# Nanobody replacements at an acylphosphatase interface

Target, a bacterial acylphosphatase: MEIVRKHIRFTGMVQGVGFRYKSSYVARSLGITGWVRNNADDSVEMEAQGTEEQIYRLLKMLNKDSYIRIDKIETDKLPVENAERSFRIIGY

Starting nanobody (VHH), numbered sequentially along the chain: EVQLVESGGGLVQPGRSLTLSCAASGFTIRNGLMGWYRQAPGKQRELVAAILGSWTYYADSVKGRFTISRDNAKNSIYLQMNSLRPEDTALYYCAAVLPGVDHDYWGQGTQVTVSS

Co-folded model of the target and the binder:
Amino acid sequence: MEIVRKHIRFTGMVQGVGFRYKSSYVARSLGITGWVRNNADDSVEMEAQGTEEQIYRLLKMLNKDSYIRIDKIETDKLPVENAERSFRIIGY
Amino acid sequence: EVQLVESGGGLVQPGRSLTLSCAASGFTIRNGLMGWYRQAPGKQRELVAAILGSWTYYADSVKGRFTISRDNAKNSIYLQMNSLRPEDTALYYCAAVLPGVDHDYWGQGTQVTVSS
Repeated sequence: MEIVRKHIRFTGMVQGVGFRYKSSYVARSLGITGWVRNNADDSVEMEAQGTEEQIYRLLKMLNKDSYIRIDKIETDKLPVENAERSFRIIGY
Repeated sequence: EVQLVESGGGLVQPGRSLTLSCAASGFTIRNGLMGWYRQAPGKQRELVAAILGSWTYYADSVKGRFTISRDNAKNSIYLQMNSLRPEDTALYYCAAVLPGVDHDYWGQGTQVTVSS
């Protein structure tokens, strides 16, 4: 399956609810690389690199969480980063 | 009560098109992860397409032929299936993953049969 890289912005009840920690935990377990951060406008921003199926599973797990409420998702395709080996919480 | 009702299945010749519909009640689909799954006889159920916000996903076997869409006003999702092949023959299910709910919701399925 082809590896893709996505920029993803999440709006809703996504800060202060464990979003970054859950995304990091699930992403690592799936083999997704990239990063996640809180933004000053209360959104959460992510770059995720993996197969489309892996990214689907990440989004499914985040959407099922009882404390996270995702109201809007915006995605854009990015060039793949071949050397990336980790998923990190950055910034804020 | 949450309900998902699929429609639009049928028997079609290879190369033809069908549109499946899934009407949801008991929740607003705007915030749900909605998807189409299919199960052929003797095979595992597989994810075909999914939609969450502006994000869409397609299985490799259907990319370029199938399109998922959502109509929030009708509280419905659709699967436009073009260039149908015999291997697309399956029972097609609508599914919803709702925030804060441990289990997924499923419709009863609508049969699609592609045969010459």

All structures and binding effects described here were predicted by computation, and none was measured in an experiment.

## CDR2 and CDR1 along the target helix

The first design carried Trp55Leu in CDR2 and was a poorer predicted binder than the starting nanobody. Trp55 had rested against target Tyr56 and Leu59, in a helix, and Thr75, in a neighbouring strand. With leucine, the nanobody could not be placed reliably on the target. The smaller side chain probably covered too little of this largely nonpolar surface. The starting sequence remained the parent, meaning the best design so far and the basis for the next.

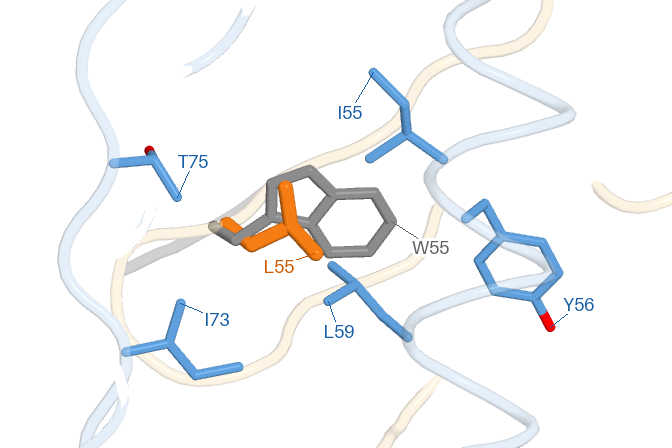
Trp55Leu overlaid on the parent's pose, with the old side chain gray, the new one orange, and target Ile55, Tyr56, Leu59, Ile73 and Thr75 blue. Throughout, dashed lines are the polar contacts of just the one model drawn; a bond that most other predictions lack is treated as absent in the text.

Gly32Arg, in CDR1, improved predicted binding. The arginine, like the glycine, only grazed target Asn63, so direct contact did not explain the gain. Nearby, binder Asn31 came to lie against target Asp71 and binder Leu33 against Asn63, while binder Val97 lost a backbone hydrogen bond to Asn63. Replacing a flexible glycine may have settled CDR1 against the target. This design became the parent.

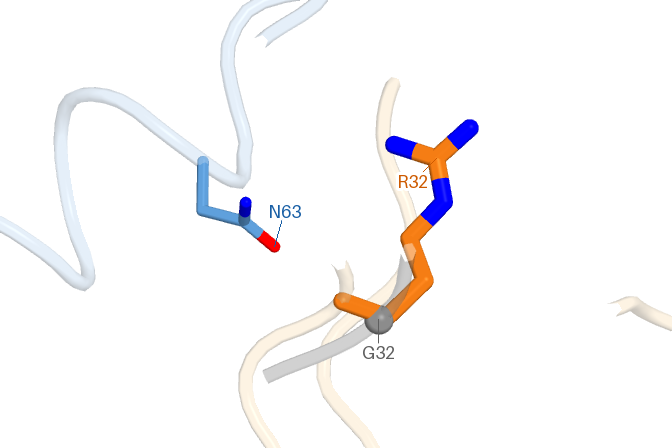
Gly32Arg beside target Asn63.

With Trp55Gln, the modelled interaction became much weaker. The parent's tryptophan lay across target Ile55, Tyr56, Leu59 and Thr75, whereas the variant had no dependable binding geometry. Glutamine is flexible and polar, and together with the leucine result this suggested that the patch favored a broad aromatic ring.

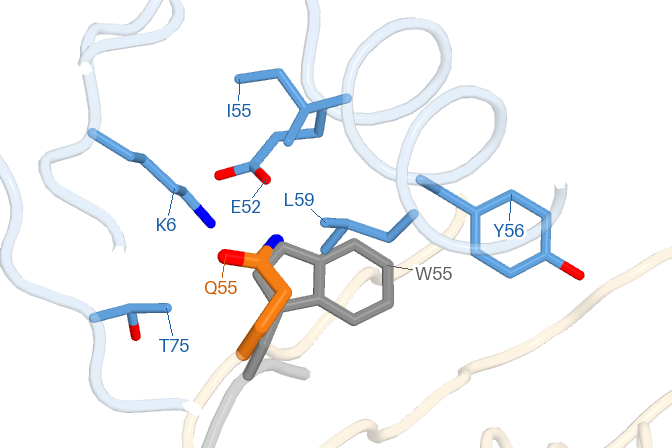
Trp55Gln among target Glu52, Ile55, Tyr56, Leu59 and Thr75.

## The loops around target Lys60 and Asn63

The CDR3 replacement Asp104Trp was predicted to be severely damaging. Asp104 had formed a salt bridge with target Lys60, and no trustworthy complex emerged for the variant. A bulky, neutral indole cannot balance the charge of a lysine, so the lost charge, the added bulk or both may have been responsible.

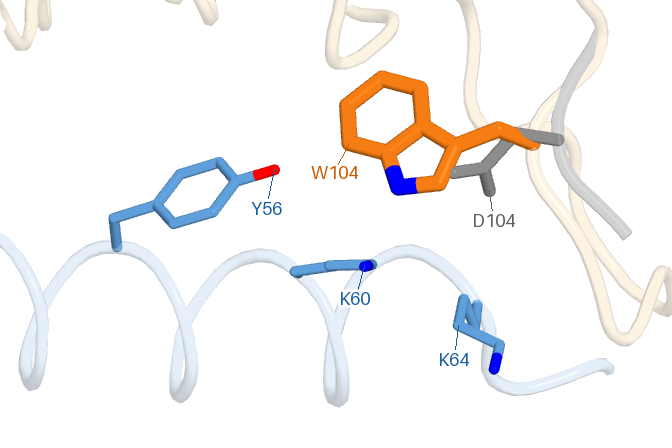
Asp104Trp with target Tyr56, Lys60 and Lys64.

A design combining Asn31Tyr and Leu33Asp in CDR1 with Tyr57Lys in CDR2 came out far behind in the prediction. In the parent, Asn31 had touched target Ile70 and hydrogen bonded to Asn63 and Asp71. Leu33 had sat against target Tyr56, Lys60 and Asn63, and Tyr57 against Glu52 and Glu53. The variant's position was too uncertain to assign contacts. Burying an aspartate in place of leucine was a plausible cost, but the three effects could not be separated.

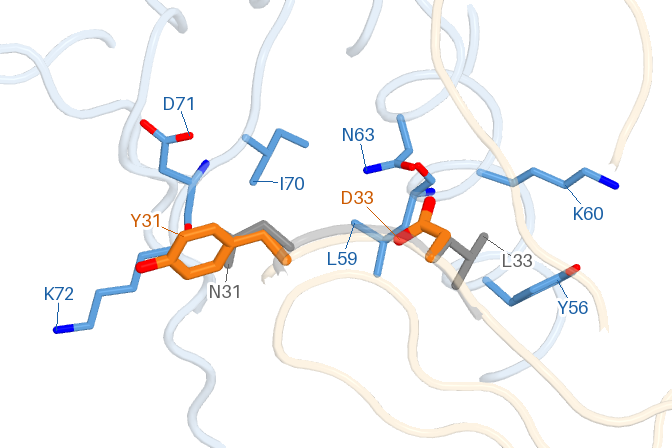
Leu33Asp and Asn31Tyr overlaid on the parent's pose, near target Tyr56, Lys60, Asn63, Ile70 and Asp71.

Leu52Tyr, in CDR2, left predicted binding essentially unchanged. Leucine had touched only target Ile73, whereas tyrosine also reached Leu59 and hydrogen bonded to Asn63. However, binder Leu33 no longer leaned on Asn63, and binder Ser54 lost its hydrogen bond to the Ile73 backbone. The gains and losses appeared to cancel, and the parent was kept.

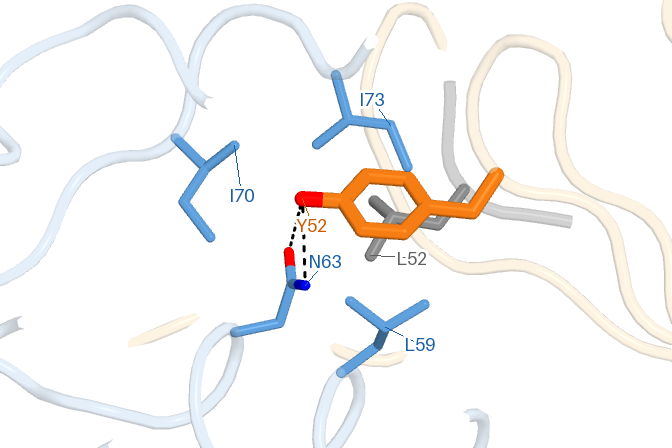
Leu52Tyr with target Leu59, Asn63, Ile70 and Ile73.

Predicted binding was reduced by Val97Leu in CDR3. Both side chains lay against target Lys60 and Lys64, and the variant added a backbone hydrogen bond to Asn63. The contacts therefore did not account for the decline, although the compact valine may have fitted better beside the hydrocarbon stems of the lysines.

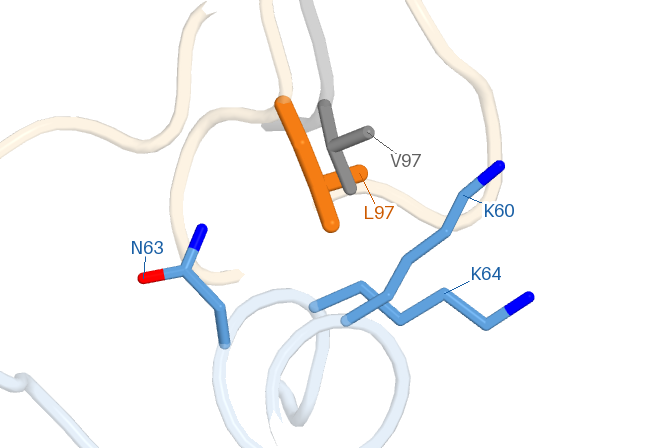
Val97Leu beside target Lys60, Asn63 and Lys64.

## CDR1 and CDR2 across the helix and strand

Asn31His, in CDR1, was predicted to be tolerated, without benefit. Histidine still touched and hydrogen bonded to target Asp71, but the links from this position to Asn63 and Ile70 disappeared. Elsewhere, binder Trp55 reached target Ile73 and binder Tyr57 parted from Glu53. The asparagine thus seemed dispensable, though the replacement was not carried forward.

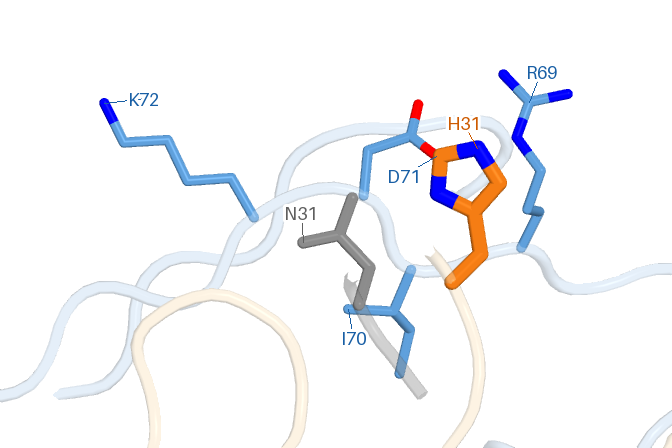
Asn31His next to target Arg69, Ile70, Asp71 and Lys72.

Asn31Arg, Leu33Ile and Trp55Tyr together gave a much better predicted binder. Arg31 formed a salt bridge with target Asp71, although it also lay against the similarly charged Arg69. Ile33 preserved the contacts of leucine with target Tyr56, Lys60 and Asn63. Tyr55 still covered target Tyr56, Leu59 and Thr75, and exchanged Ile55 for Ile73, while binder framework residue Tyr37 lost its hydrogen bond to Tyr56. The new charge pair and the refitted ring could both have helped, but this design could not apportion the credit. It became the parent, with all three replacements.

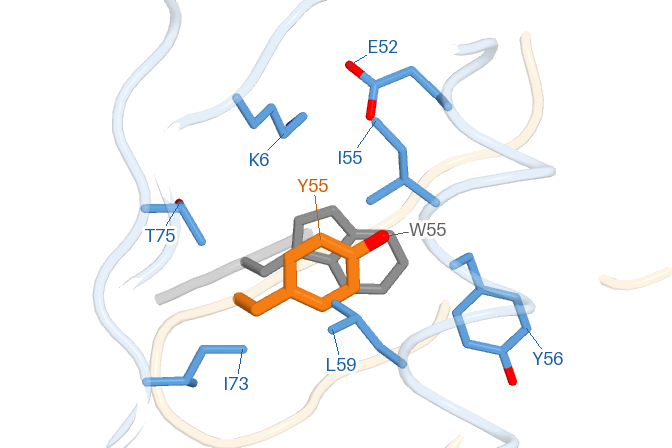
Trp55Tyr among target Ile55, Tyr56, Leu59, Ile73 and Thr75.

Arg32Leu, Ile33Tyr and Tyr57Leu together gave a much poorer predicted binder. In the new parent, Arg32 hydrogen bonded to the backbone of target Asn63, Ile33 fitted against the helix, and Tyr57 covered target Glu52, Glu53 and Tyr56. The variant found no convincing placement. Loss of the arginine's hydrogen bond, crowding at position 33 and reduced coverage at position 57 were all possible causes.

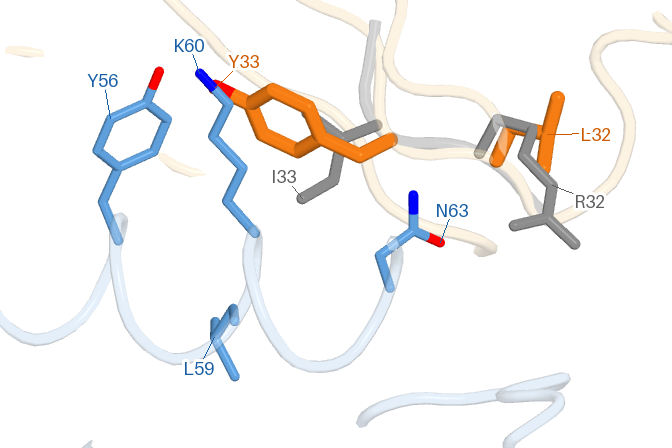
Ile33Tyr and Arg32Leu with target Tyr56, Leu59, Lys60 and Asn63.

## CDR3 and CDR1 near the helix C-terminus

Val101Gln, in CDR3, sharply reduced predicted binding. Valine and glutamine each made only marginal contact with target Lys64, so the contacts offered no explanation. An effect on the shape of the loop was possible but was not demonstrated.

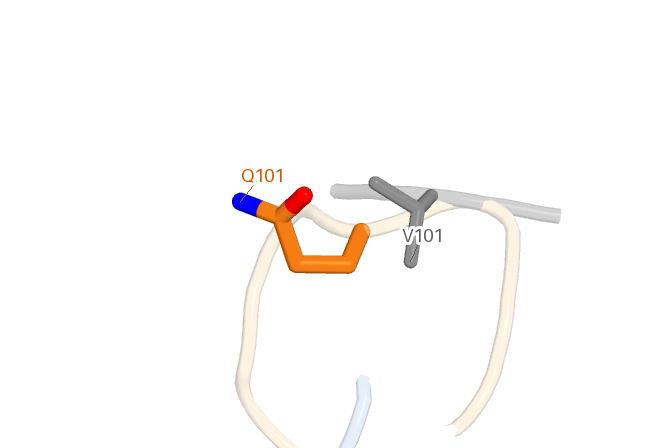
Val101Gln, with no target residue near enough to be drawn.

The modelled interaction also weakened greatly with Ile33Pro in CDR1. Proline still touched target Asn63, but lost the backbone hydrogen bond to it and the contacts with Tyr56 and Lys60. Binder Arg31 lost its own backbone bond to Asn63, and binder Tyr55 withdrew from Ile73. New contacts from binder Leu52 to target Leu59 and from binder Asp104 to Lys64 did not compensate. Proline lacks an amide hydrogen and constrains the backbone, which probably disturbed the fit of CDR1.

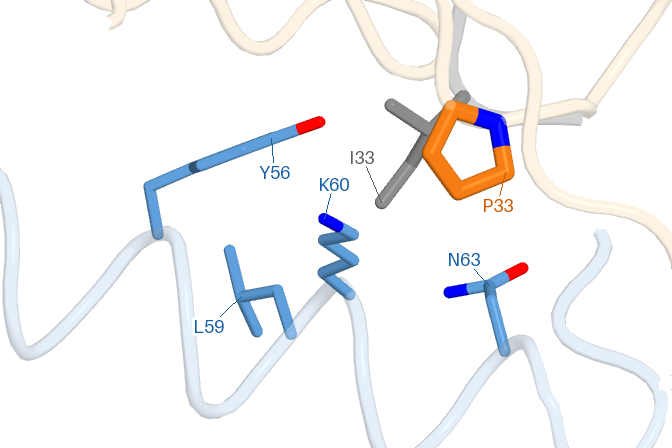
Ile33Pro facing target Tyr56, Leu59, Lys60 and Asn63.

A design with Arg31Ala and Ile33Leu in CDR1 and Leu98Glu in CDR3 came out about level with the parent in the prediction. Ala31 kept the backbone hydrogen bond to target Asn63, but gave up both the salt bridge with Asp71 and the close approach to positive Arg69. Leu33 matched the contacts of isoleucine, and residue 98 stayed at the fringe of target Lys64. Hydrogen bonds appeared from binder Tyr37, Ser54 and Val101 to target Tyr56, Ile73 and Lys64, respectively. These bonds and the relief of repulsion may have offset the lost salt bridge. The parent was retained.

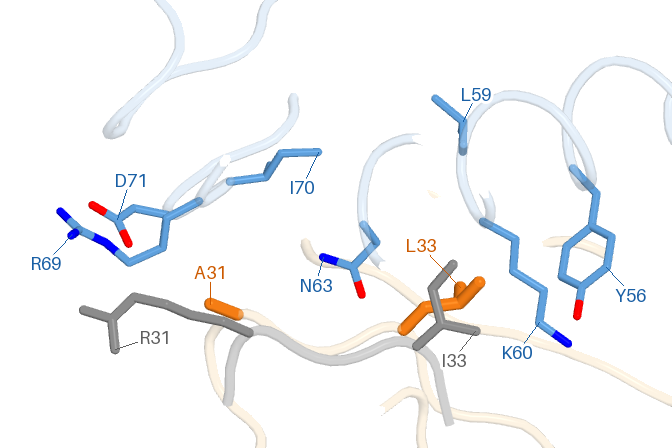
Ile33Leu and Arg31Ala with target Tyr56, Lys60, Asn63, Arg69 and Asp71.

Combining Ile33Leu with Ala50Lys in CDR2 and Gly100Asp in CDR3 was predicted to be highly damaging. Ala50 had sat against target Tyr56, and Gly100 had shared a main-chain hydrogen bond with target Lys64. No reliable arrangement was obtained for the variant. Because leucine had been accommodated at position 33 before, the charged replacements were the likelier causes. A long lysine may not have fitted beside Tyr56, although neither replacement was tested alone.

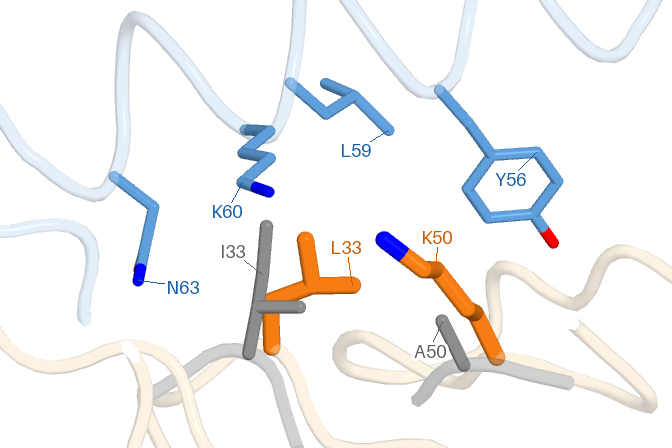
Ile33Leu and Ala50Lys near target Tyr56, Leu59, Lys60 and Asn63.

Gly100Phe made no appreciable difference to predicted binding. Phenylalanine gave up the main-chain bond to target Lys64 and rested on Ser66 in the adjoining loop, while the backbone of binder Val101 bonded to Lys64 instead. This edge of the interface apparently had room for a large side chain. The replacement was not adopted.

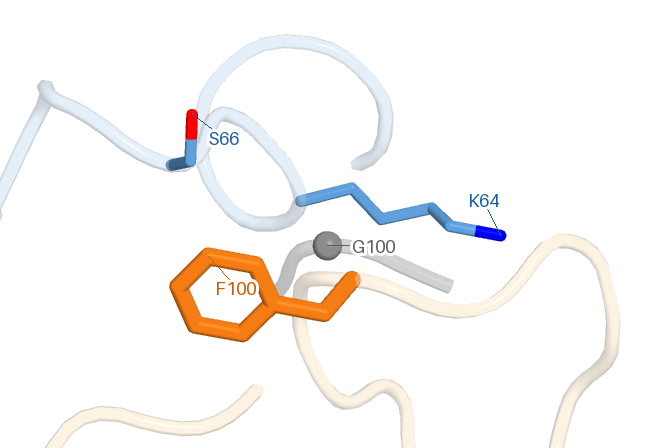
Gly100Phe beside target Lys64 and Ser66.

At the adjacent CDR3 position, Pro99Ala made the modelled interaction stronger. Proline had pressed against target Lys64, whereas alanine only skimmed Asn63, Lys64 and Asp65. No added contact explained the gain, but removing the proline ring may have let the loop adopt a less strained shape. This design became the parent.

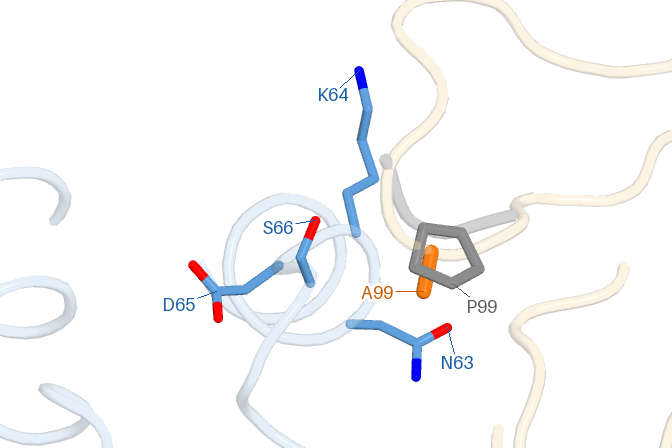
Pro99Ala with target Asn63, Lys64, Asp65 and Ser66.

## CDR2 beside target Leu59 and Ile73

Leu52Ile came out far behind the parent in the prediction. Isoleucine touched target Tyr56 and Leu59 in addition to Ile73, and binder Tyr55 gained a hydrogen bond to Glu52. In CDR1, however, Arg32 and Ile33 lost hydrogen bonds with target Asn63, and Arg31 shifted its packing from Arg69 to Asp71. Since the larger tyrosine had been tolerated here in an earlier parent, size seemed an unlikely cause. Branching next to the backbone may instead have displaced CDR1.

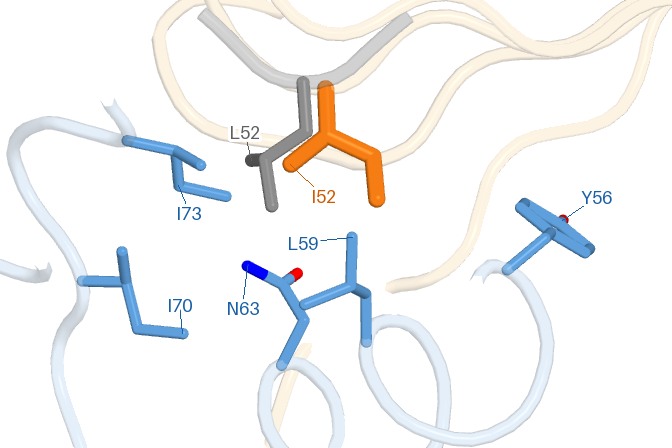
Leu52Ile among target Tyr56, Leu59, Asn63, Ile70 and Ile73.

Tyr55Trp, which restored the starting residue, reduced predicted binding. Both rings contacted target Tyr56, Leu59, Ile73 and Thr75. The variant even added a contact from binder Ile33 to Leu59, and hydrogen bonds from binder Tyr37 and Asp102 to Tyr56 and Lys64, so the contacts left the decline unexplained. The comparison did isolate position 55, indicating that tyrosine suited this background better than tryptophan.

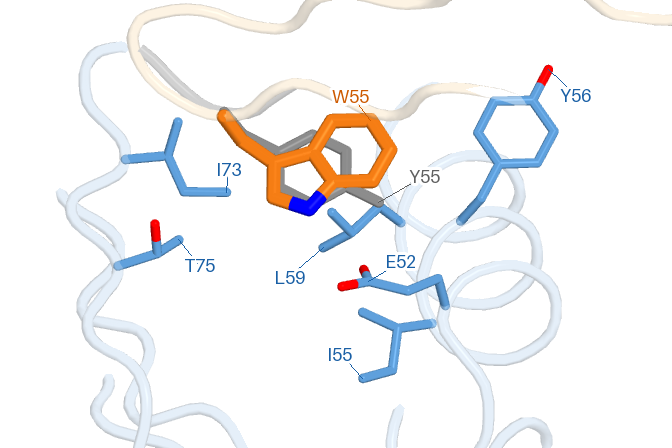
Tyr55Trp with target Tyr56, Leu59, Ile73 and Thr75.

## The interface as a whole

The best design overall carried Asn31Arg, Gly32Arg, Leu33Ile, Trp55Tyr and Pro99Ala. It was a much better predicted binder than the starting nanobody, and its interface was modelled with confidence.

Its sequence: EVQLVESGGGLVQPGRSLTLSCAASGFTIRRRIMGWYRQAPGKQRELVAAILGSYTYYADSVKGRFTISRDNAKNSIYLQMNSLRPEDTALYYCAAVLAGVDHDYWGQGTQVTVSS

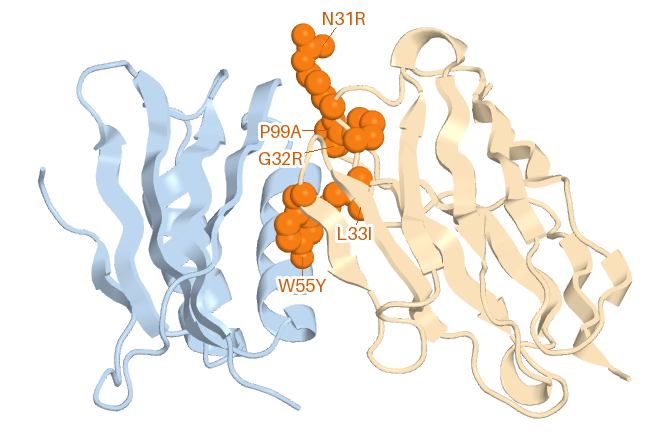
The final complex, with the target pale blue, the binder pale orange, and side chains that differ from the start as orange spheres.

The predictions favored closely fitted nonpolar side chains over target Tyr56, Leu59, Lys60 and Ile73. On the binder, this meant an aromatic ring at position 55, preferably tyrosine, with isoleucine or leucine at 33, leucine or tyrosine at 52, and valine rather than leucine at 97. Binder Leu47, Ala50 and Tyr57 completed the cover around target Tyr56, although none was varied alone.

Polar contacts bordered this core. The favored design held target Asn63 through binder Arg32 and the backbone of residues 31 and 33, and paired binder Asp104 with target Lys60. Binder Arg31 paired with target Asp71, but that position was more permissive, as was 100. At binder position 99, alanine was preferred to proline.

The predictions disfavored leucine or glutamine at binder position 55, proline at 33, isoleucine at 52, glutamine at 101 and tryptophan at 104. Charged or bulky residues at 33 and 50 were also suspect, though they were seen only in combinations. Extra contacts alone did not reliably improve predicted binding, particularly when they came at the expense of the hydrogen bonds between CDR1 and target Asn63.